# Reshaping an antibody against a bacterial dehydratase

The target is bacterial 3-hydroxydecyl-(acyl carrier protein) dehydratase.

Target sequence: MFSSDEICQLIPHAGAMCLIDFVEKWDKDSILCTTQTHQKQDNPLLSNGILHTSALIEYGAQAMAVHGALIAKESKEKMQKGYLAALRGIDFYQNAEINSVTSPLVIEATRRLASHGNMIYDFLITSEGENLISGRATVVAIFND

Starting antibody Fv, with each chain numbered sequentially: VH: QVQLQESGPGLVKPSETLSLTCTVSGFSIKDYYWHWVRQAPGKGLEWLGVISTSGKTNYNTPFTSRLTISVDTSKNQFSLKLSSVTAADTAVYYCARQYLRAFDHWGQGTLVTVSS VL: EIVLTQSPDFQSVTPKEKVTITCRASQSVSFVLHWYQQKPDQSPKLLIKHVSTLLSGIPSRFSGSGSGTDFTLTINSLEAEDAATYYCQQSFSLPLTFGQGTKLEIK

Co-folded model of the target and the binder:
């Protein structure tokens, strides 16, 4: 389990833009993260006081980036940049305002491919066992050192 | 090294309660979700229920009135009680660990026969 | 409840041939579908998690594919030790469910 301070050091996001609170479990292929930052009034993804379901894509992207950074840390590399390059097969299962969800978000991602910083993941975000969004994303990470 | 081992009576009379224990070695039981799965002779796998890290349980619909799953963290064990058994409950019973949504470790299974 | 239907129920196969087993879900399970192998008188063994991720120690002749409602387990060059019953399983929604199983035997 990793705290938010440790997580924010792994990826190129800081302050309120670091959306993940904890890494609960992970292995070389998959990660499970949790967070309550969707409930915060200073959430940078709010639009007119509403956290839209599309914001969950950024939550997914950050979990994927954290997973990539954890893998890279074992080979003593540090992620300098990361960005979401592609999305495919996005399904949402509820049309709720996400900032009104009272339980933690659970973000799960499974890596399908990794080549020269290009990573393809499948992801699923739930709250209290209820599905919110699923899809596939391509994340590009740039490492140095 | 992770190991799961089912234990309990192999024979149970109809209308009585089937009681099994799964002993876990190699890690702490409180850190994972734990499942019971059964398999009637010659049949497929049937999910019975789960207990979470917080002690919350979910049971498969046919078993909601008869099934209890509990955990004993001091003994690193979790258990199954199935009340009011009939011959239809004769099966091999497996305990399993959930890790990242999959059942990555299984006990060896124990046959429980329900017979007069 | 999400019903998983496997095809075929049974197949007798020649060593070194390709085997394909399908699993169809009654509604989407996204990528949260797993495959288990069970040999006679043994516990199930996790082969593939999340559609296509092979567990450590599983031979590369095994592969999985699919998404949503349609999934496939493939054995590209069957070995005698692959004679077993194969189950798909979804953990997308409660209650968790298994397919009815596919039994492979060696000719």
């Amino acid at each position: 389990m990793f705290s938010s301070d440790e997580i924010c050091q792994l990826i190129p996001h800081a302050g309120a833009m670091c959306l993940i609170d904890f890494v609960e479990k992970w292995d070389k292929d998959s990660i499970l993260c949790t967070t309550q930052t969707h409930q915060k009034q200073d959430n940078p993804l709010l639009s007119n006081g509403i956290l839209h379901t599309s914001a969950l894509i950024e939550y997914g992207a950050q979990a994927m980036a954290v997973h990539g950074a954890l893998i890279a840390k074992e080979s003593k590399e540090k992620m300098q940049k990361g960005y979401l390059a592609a999305l495919r097969g996005i399904d949402f299962y509820q049309n709720a305002e996400i900032n009104s969800v009272t339980s933690p978000l659970v973000i799960e991602a499974t890596r399908r491919l990794a080549s020269h910083g290009n990573m393809i993941y499948d992801f699923l975000i739930t709250s209290e066992g209820e599905n919110l969004i699923s899809g596939r994303a391509t994340v590009v990470a740039i490492f140095n050192d | 090294q992770v190991q799961l081992q089912e234990s309990g009576p192999g024979l149970v009379k109809p209308s009585e309660t089937l009681s099994l224990t799964c002993t876990v070695s190699g890690f702490s039981i409180k850190d994972y979700y734990w499942h019971w799965v059964r398999q009637a002779p010659g049949k497929g796998l049937e999910w019975l229920g789960v207990i979470s890290t917080s002690g919350k349980t979910n049971y498969n619909t046919p078993f909601t009135s008869r099934l209890t799953i509990s955990v004993d963290t001091s003994k690193n064990q979790f258990s199954l009680k199935l009340s009011s058994v009939t011959a239809a409950d004769t099966a091999v019973y497996y305990c399993a660990r959930q890790y990242l949504r999959a059942f990555d470790h299984w006990g060896q299974g124990t046959l429980v026969t329900v017979s007069s | 409840e999400i019903v998983l239907t496997q095809s075929p129920d049974f197949q007798s196969v020649t060593p070194k041939e390709k085997v394909t087993i399908t699993c169809r879900a009654s509604q989407s399970v996204s990528f949260v579908l797993h495959w288990y192998q069970q040999k006679p008188d043994q516990s199930p063994k996790l082969l593939i998690k999340h559609v296509s991720t092979l567990l450590s120690g599983i031979p590369s002749r095994f592969s999985g594919s699919g998404s949503g409602t349609d999934f496939t387990l493939t054995i590209n060059s069957l070995e005698a030790e692959d004679a077993a019953t194969y189950y798909c399983q979804q953990s997308f929604s409660l209650p968790l469910t298994f397919g009815q199983g596919t039994k492979l035997e060696i000719k």

Every structure and change in binding here is a prediction, not a measurement.

## Mutant 1

Problem: A colleague expects VL S93N to bind more poorly than the starting design. Do the predictions agree?

Solution: No, predicted binding is stronger. In CDR-L3, VL Ser93 has no steady target contact, whereas Asn93 hydrogen-bonds to target Asn131. The longer amide probably spans a gap that serine cannot. This mutant becomes the incumbent, the best design so far.

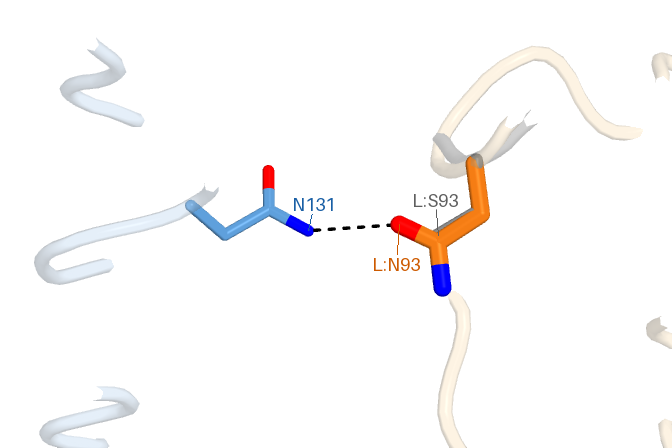
VL S93N beside target Asn131, with the old side chain gray, the new one orange and the target blue. Throughout, dashed lines are the polar contacts of just the one model drawn; a bond that most other predictions lack is treated as absent in the text.

## Mutant 2

Problem: VH L100D + VL H50W + VL S52G: good idea or bad idea for binding?

Solution: Bad idea; predicted binding drops sharply, and the incumbent stays. In the incumbent, VL His50 contacts target Thr110 and Arg112, VL Ser52 hydrogen-bonds to that arginine, and VH Leu100 grazes target Asp27 and its neighbours. The mutant cannot be placed reliably, so charge repulsion, tryptophan crowding and a lost hydrogen bond remain only possibilities.

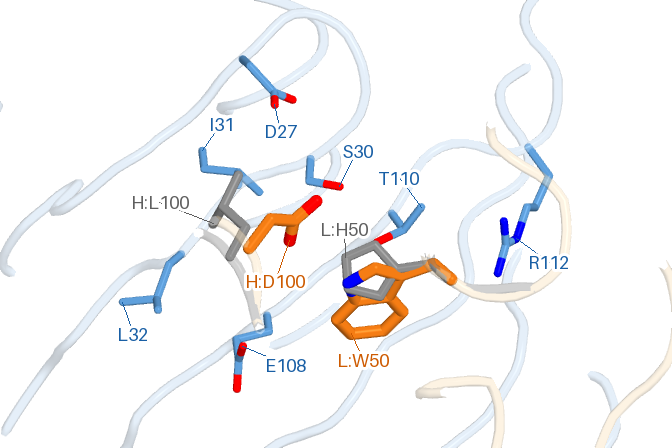
VH L100D + VL H50W laid onto the incumbent's pose, near target Asp27, Thr110 and Arg112.

## Mutant 3

Problem: Is VH Y99F neutral as far as binding goes?

Solution: No, it is predicted to help, and it is kept. In CDR-H3, VH Tyr99 rests against target Lys25 and hydrogen-bonds to the backbone of target Trp26. Phenylalanine gives up that bond but contacts target Lys25 and Asp27, while VH Leu100 settles against target Lys25 and Trp26. Closer packing apparently outweighs the hydroxyl.

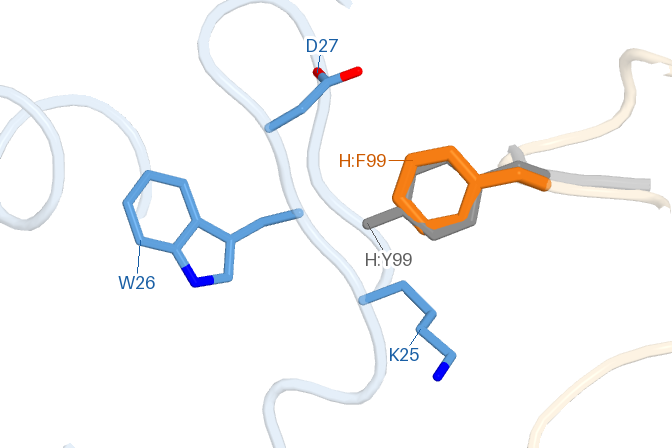
VH Y99F with target Lys25, Trp26 and Asp27.

## Mutant 4

Problem: What outcome should we expect from VL F92V?

Solution: Binding is likely much impaired, so the incumbent stands. VL Phe92 spans target Tyr93, Leu124 and Asn131; the smaller valine reaches only the leucine. Despite new packing elsewhere, VL Asn93 loses its hydrogen bond and VH Lys56 its salt bridge to target Glu128. The ring may help seat the whole antibody.

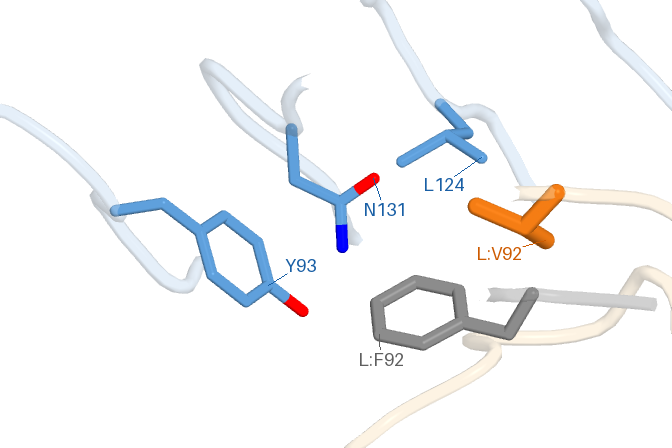
VL F92V with target Tyr93, Leu124 and Asn131.

## Mutant 5

Problem: Is binding gained or reduced with VH R101M?

Solution: Greatly reduced, by prediction. In CDR-H3, VH Arg101 lies against target Glu108 and forms a salt bridge with it. Methionine is long but uncharged, and no dependable bound structure emerges, suggesting that the charge pair is an anchor. Arginine stays.

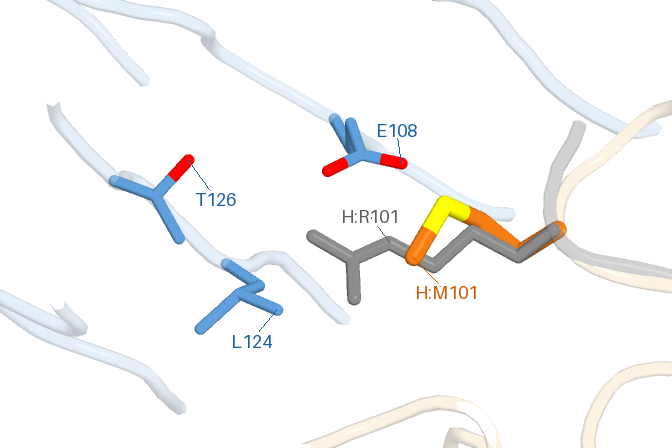
VH R101M superimposed on the incumbent's pose, near target Glu108, Leu124 and Thr126.

## Mutant 6

Problem: Would VH Y32D + Y33N + Q98E be preferred over the incumbent?

Solution: Yes, it is predicted to bind better, and all three replacements carry forward. In CDR-H1, VH Tyr32 leans on target Lys25, whereas Asp32 forms a salt bridge with it. VH positions 33 and 98 make no steady target contact before or after. The charge pair is a plausible cause, but its effect is not isolated.

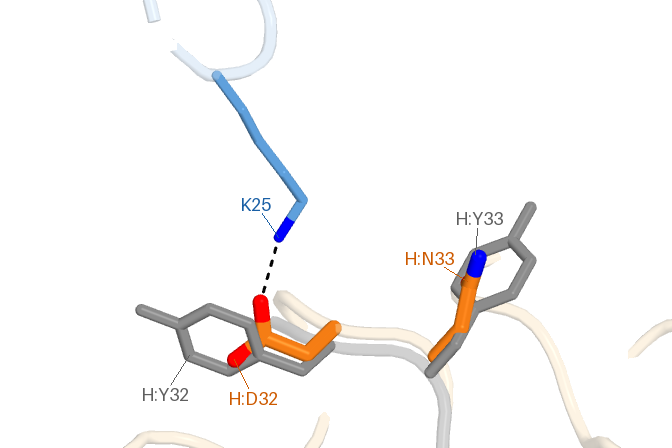
VH Y32D + Y33N with target Lys25.

## Mutant 7

Problem: Is it true, as my colleague thinks, that VH G55R weakens binding?

Solution: No, predicted binding is comparable. Neither glycine nor arginine engages the target steadily from this CDR-H2 position, so the added charge seems to find no partner. The incumbent remains.

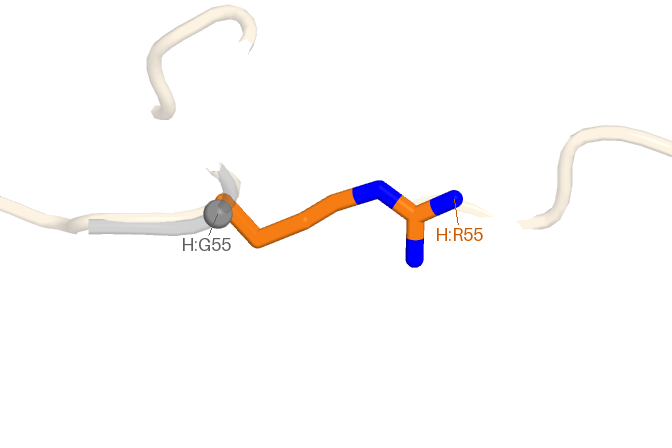
VH G55R, with no target residue close enough to draw.

## Mutant 8

Problem: How about VH I29V: good idea or bad?

Solution: Neither, really; computed binding holds steady. This CDR-H1 residue lacks steady target contact in either form, which may be why trimming one carbon matters little. The replacement is not adopted here.

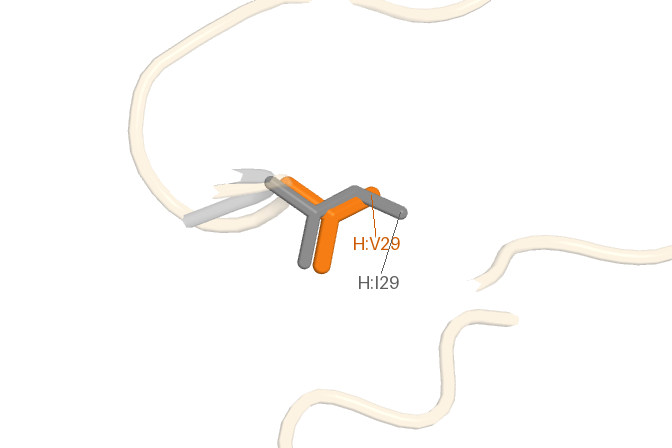
VH I29V, with no target residue within drawing range.

## Mutant 9

Problem: Is VH D31Q + VH D32E + VL F92Q a neutral change?

Solution: No, it is predicted to be very detrimental and is set aside. VH Glu32 preserves the salt bridge to target Lys25, but VH Gln31 only brushes that lysine, where Asp31 makes a backbone hydrogen bond. VH Leu100 also leaves target Trp26. Polar VL Gln92 scarcely reaches the patch that phenylalanine covers. That loss echoes VL F92V, although the other replacements may share the blame.

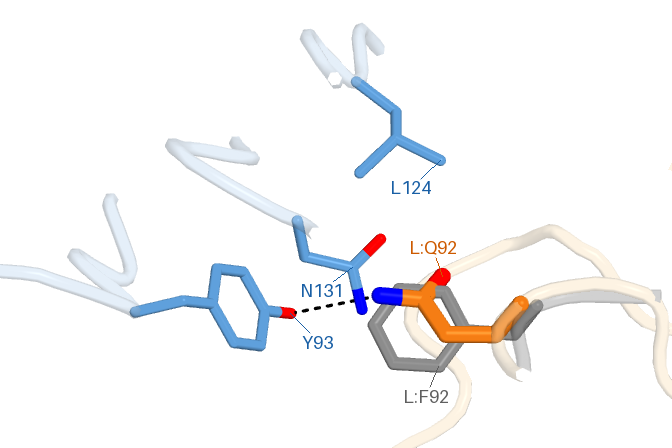
VL F92Q with target Tyr93, Leu124 and Asn131.

## Mutant 10

Problem: What is the expected outcome of VL L55Q?

Solution: Likely comparable to the incumbent, which stays. Neither side chain at this CDR-L2 position holds a target contact. Elsewhere, VH Leu100 loses its packing against target Trp26, apparently at little cost.

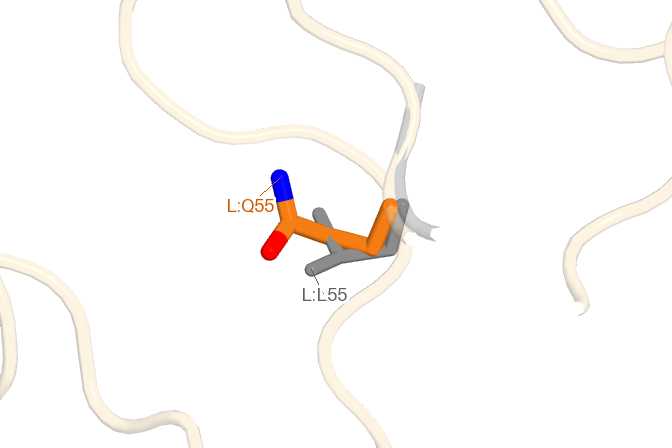
VL L55Q, with no target residue near enough to show.

## Mutant 11

Problem: Is binding gained or reduced with VH I29V + VL F31W + VL V51A?

Solution: Gained, in the prediction, making this the new incumbent. In CDR-L1, VL Trp31 keeps phenylalanine's contacts with target Thr110, Asp122, Phe123 and Leu124 and adds a hydrogen bond to the Phe123 backbone, presumably through its indole NH. VL position 51 still only skims target Arg112, and VH I29V is neutral alone. Tryptophan is the likeliest contributor, though it is never tested separately.

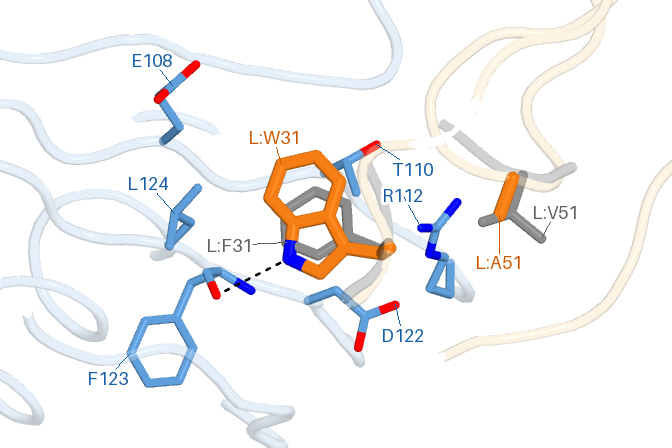
VL F31W + V51A with target Thr110, Arg112, Asp122, Phe123 and Leu124.

## Mutant 12

Problem: Would VH D32Q + VH L100D + VL A51W be preferred for engaging the target?

Solution: No, the incumbent is predicted to bind far better. With no trustworthy mutant complex, we can only reason from the old contacts. VH Gln32 lacks the charge that pairs with target Lys25. VH Asp100 puts an acid where leucine meets target Lys25 and Asp27, and VL Trp51 might crowd target Arg112.

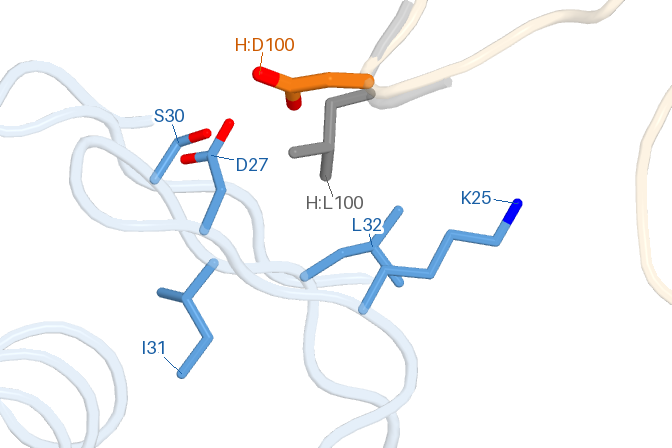
VH L100D laid onto the incumbent's pose, near target Lys25, Asp27 and Ser30.

## Mutant 13

Problem: My colleague suspects that VL S52E binds more poorly than the incumbent. Would you agree?

Solution: No, modelled binding is about the same. VL Ser52 hydrogen-bonds to target Arg112, while glutamate lies against it without forming a salt bridge. One contact seems to substitute for another, and serine stays.

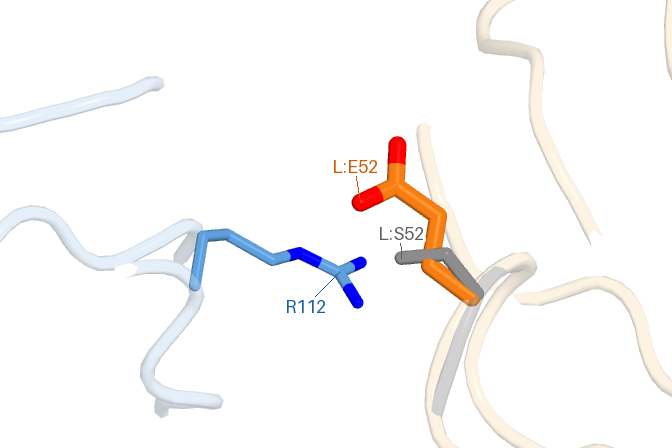
VL S52E with target Arg112.

## Mutant 14

Problem: VH D32I + VH L100Q + VL F92L: good idea or bad?

Solution: Bad; predicted binding falls steeply, and the incumbent holds. No convincing bound arrangement is found, so the cause is uncertain. VH Ile32 cannot form the salt bridge to target Lys25, VH Gln100 makes a packing residue polar, and VL Leu92 removes the ring that meets target Tyr93, Leu124 and Asn131.

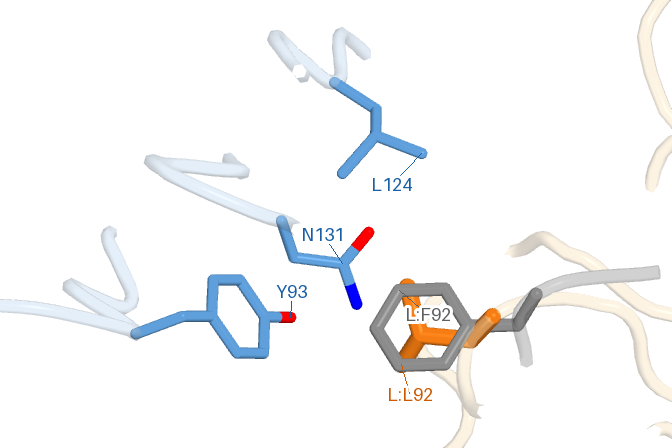
VL F92L with target Tyr93, Leu124 and Asn131.

## Mutant 15

Problem: Is VL S30D + W31F + A51V neutral for binding?

Solution: No, it is predicted to be detrimental and is not kept. VL Phe31 retains the packing but loses tryptophan's bond to target Phe123, while VL position 51 remains marginal. VL Asp30 hydrogen-bonds to target Tyr93 and Ser134, which serine hardly reaches, but sits near the like charge of target Asp91. VL His50 also gains a hydrogen bond to target Ser30. Repulsion, the lost backbone bond or both may outweigh these additions.

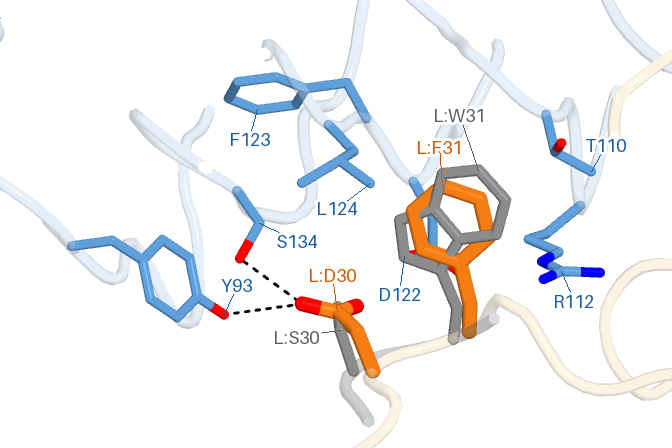
VL S30D + W31F with target Tyr93, Phe123, Leu124 and Ser134.

## What this target wants

The best design is mutant 11, predicted to bind far better than the start. It carries VH I29V + Y32D + Y33N + Q98E + Y99F and VL F31W + V51A + S93N.

Final sequence: VH: QVQLQESGPGLVKPSETLSLTCTVSGFSVKDDNWHWVRQAPGKGLEWLGVISTSGKTNYNTPFTSRLTISVDTSKNQFSLKLSSVTAADTAVYYCAREFLRAFDHWGQGTLVTVSS VL: EIVLTQSPDFQSVTPKEKVTITCRASQSVSWVLHWYQQKPDQSPKLLIKHASTLLSGIPSRFSGSGSGTDFTLTINSLEAEDAATYYCQQSFNLPLTFGQGTKLEIK

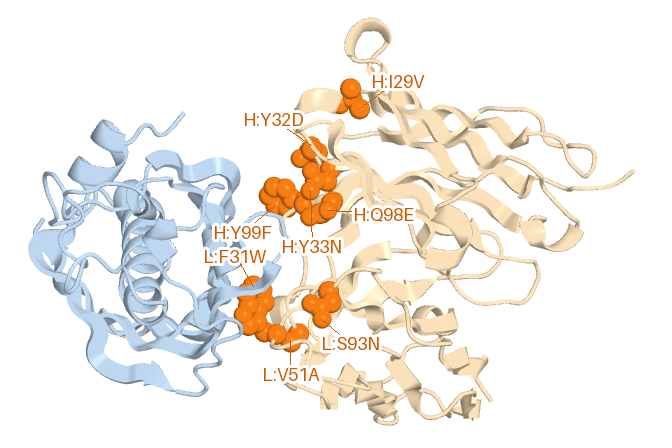
The final complex, with the target pale blue, the binder pale orange and side chains that differ from the start as orange spheres.

The predictions favor complementary charges, most clearly VH Arg101 against target Glu108. VH Asp32 pairs with target Lys25, though it arrives alongside other replacements. VH Lys56 and VL Lys49, neither of them varied, pair with target Glu128 and Asp27 respectively.

They also favor aromatic and nonpolar packing: VL Phe92 and Trp31 around target Leu124, and VH Phe99 and Leu100 against target Lys25 and Asp27. Hydrogen bonds complete the fit, from VL Asn93 to target Asn131, VL Trp31 to the target Phe123 backbone, and VL His50 and Ser52 to target Thr110 and Arg112.

The predictions argue against removing the charge at VH 101 or the ring at VL 92. Polar residues at VH 100, uncharged replacements for VH Asp32 and an acid at VL 30 are also suspect, though seen only in combinations. Single replacements at VH 29, VH 55 and VL 55, which create no target contact, bring no predicted gain.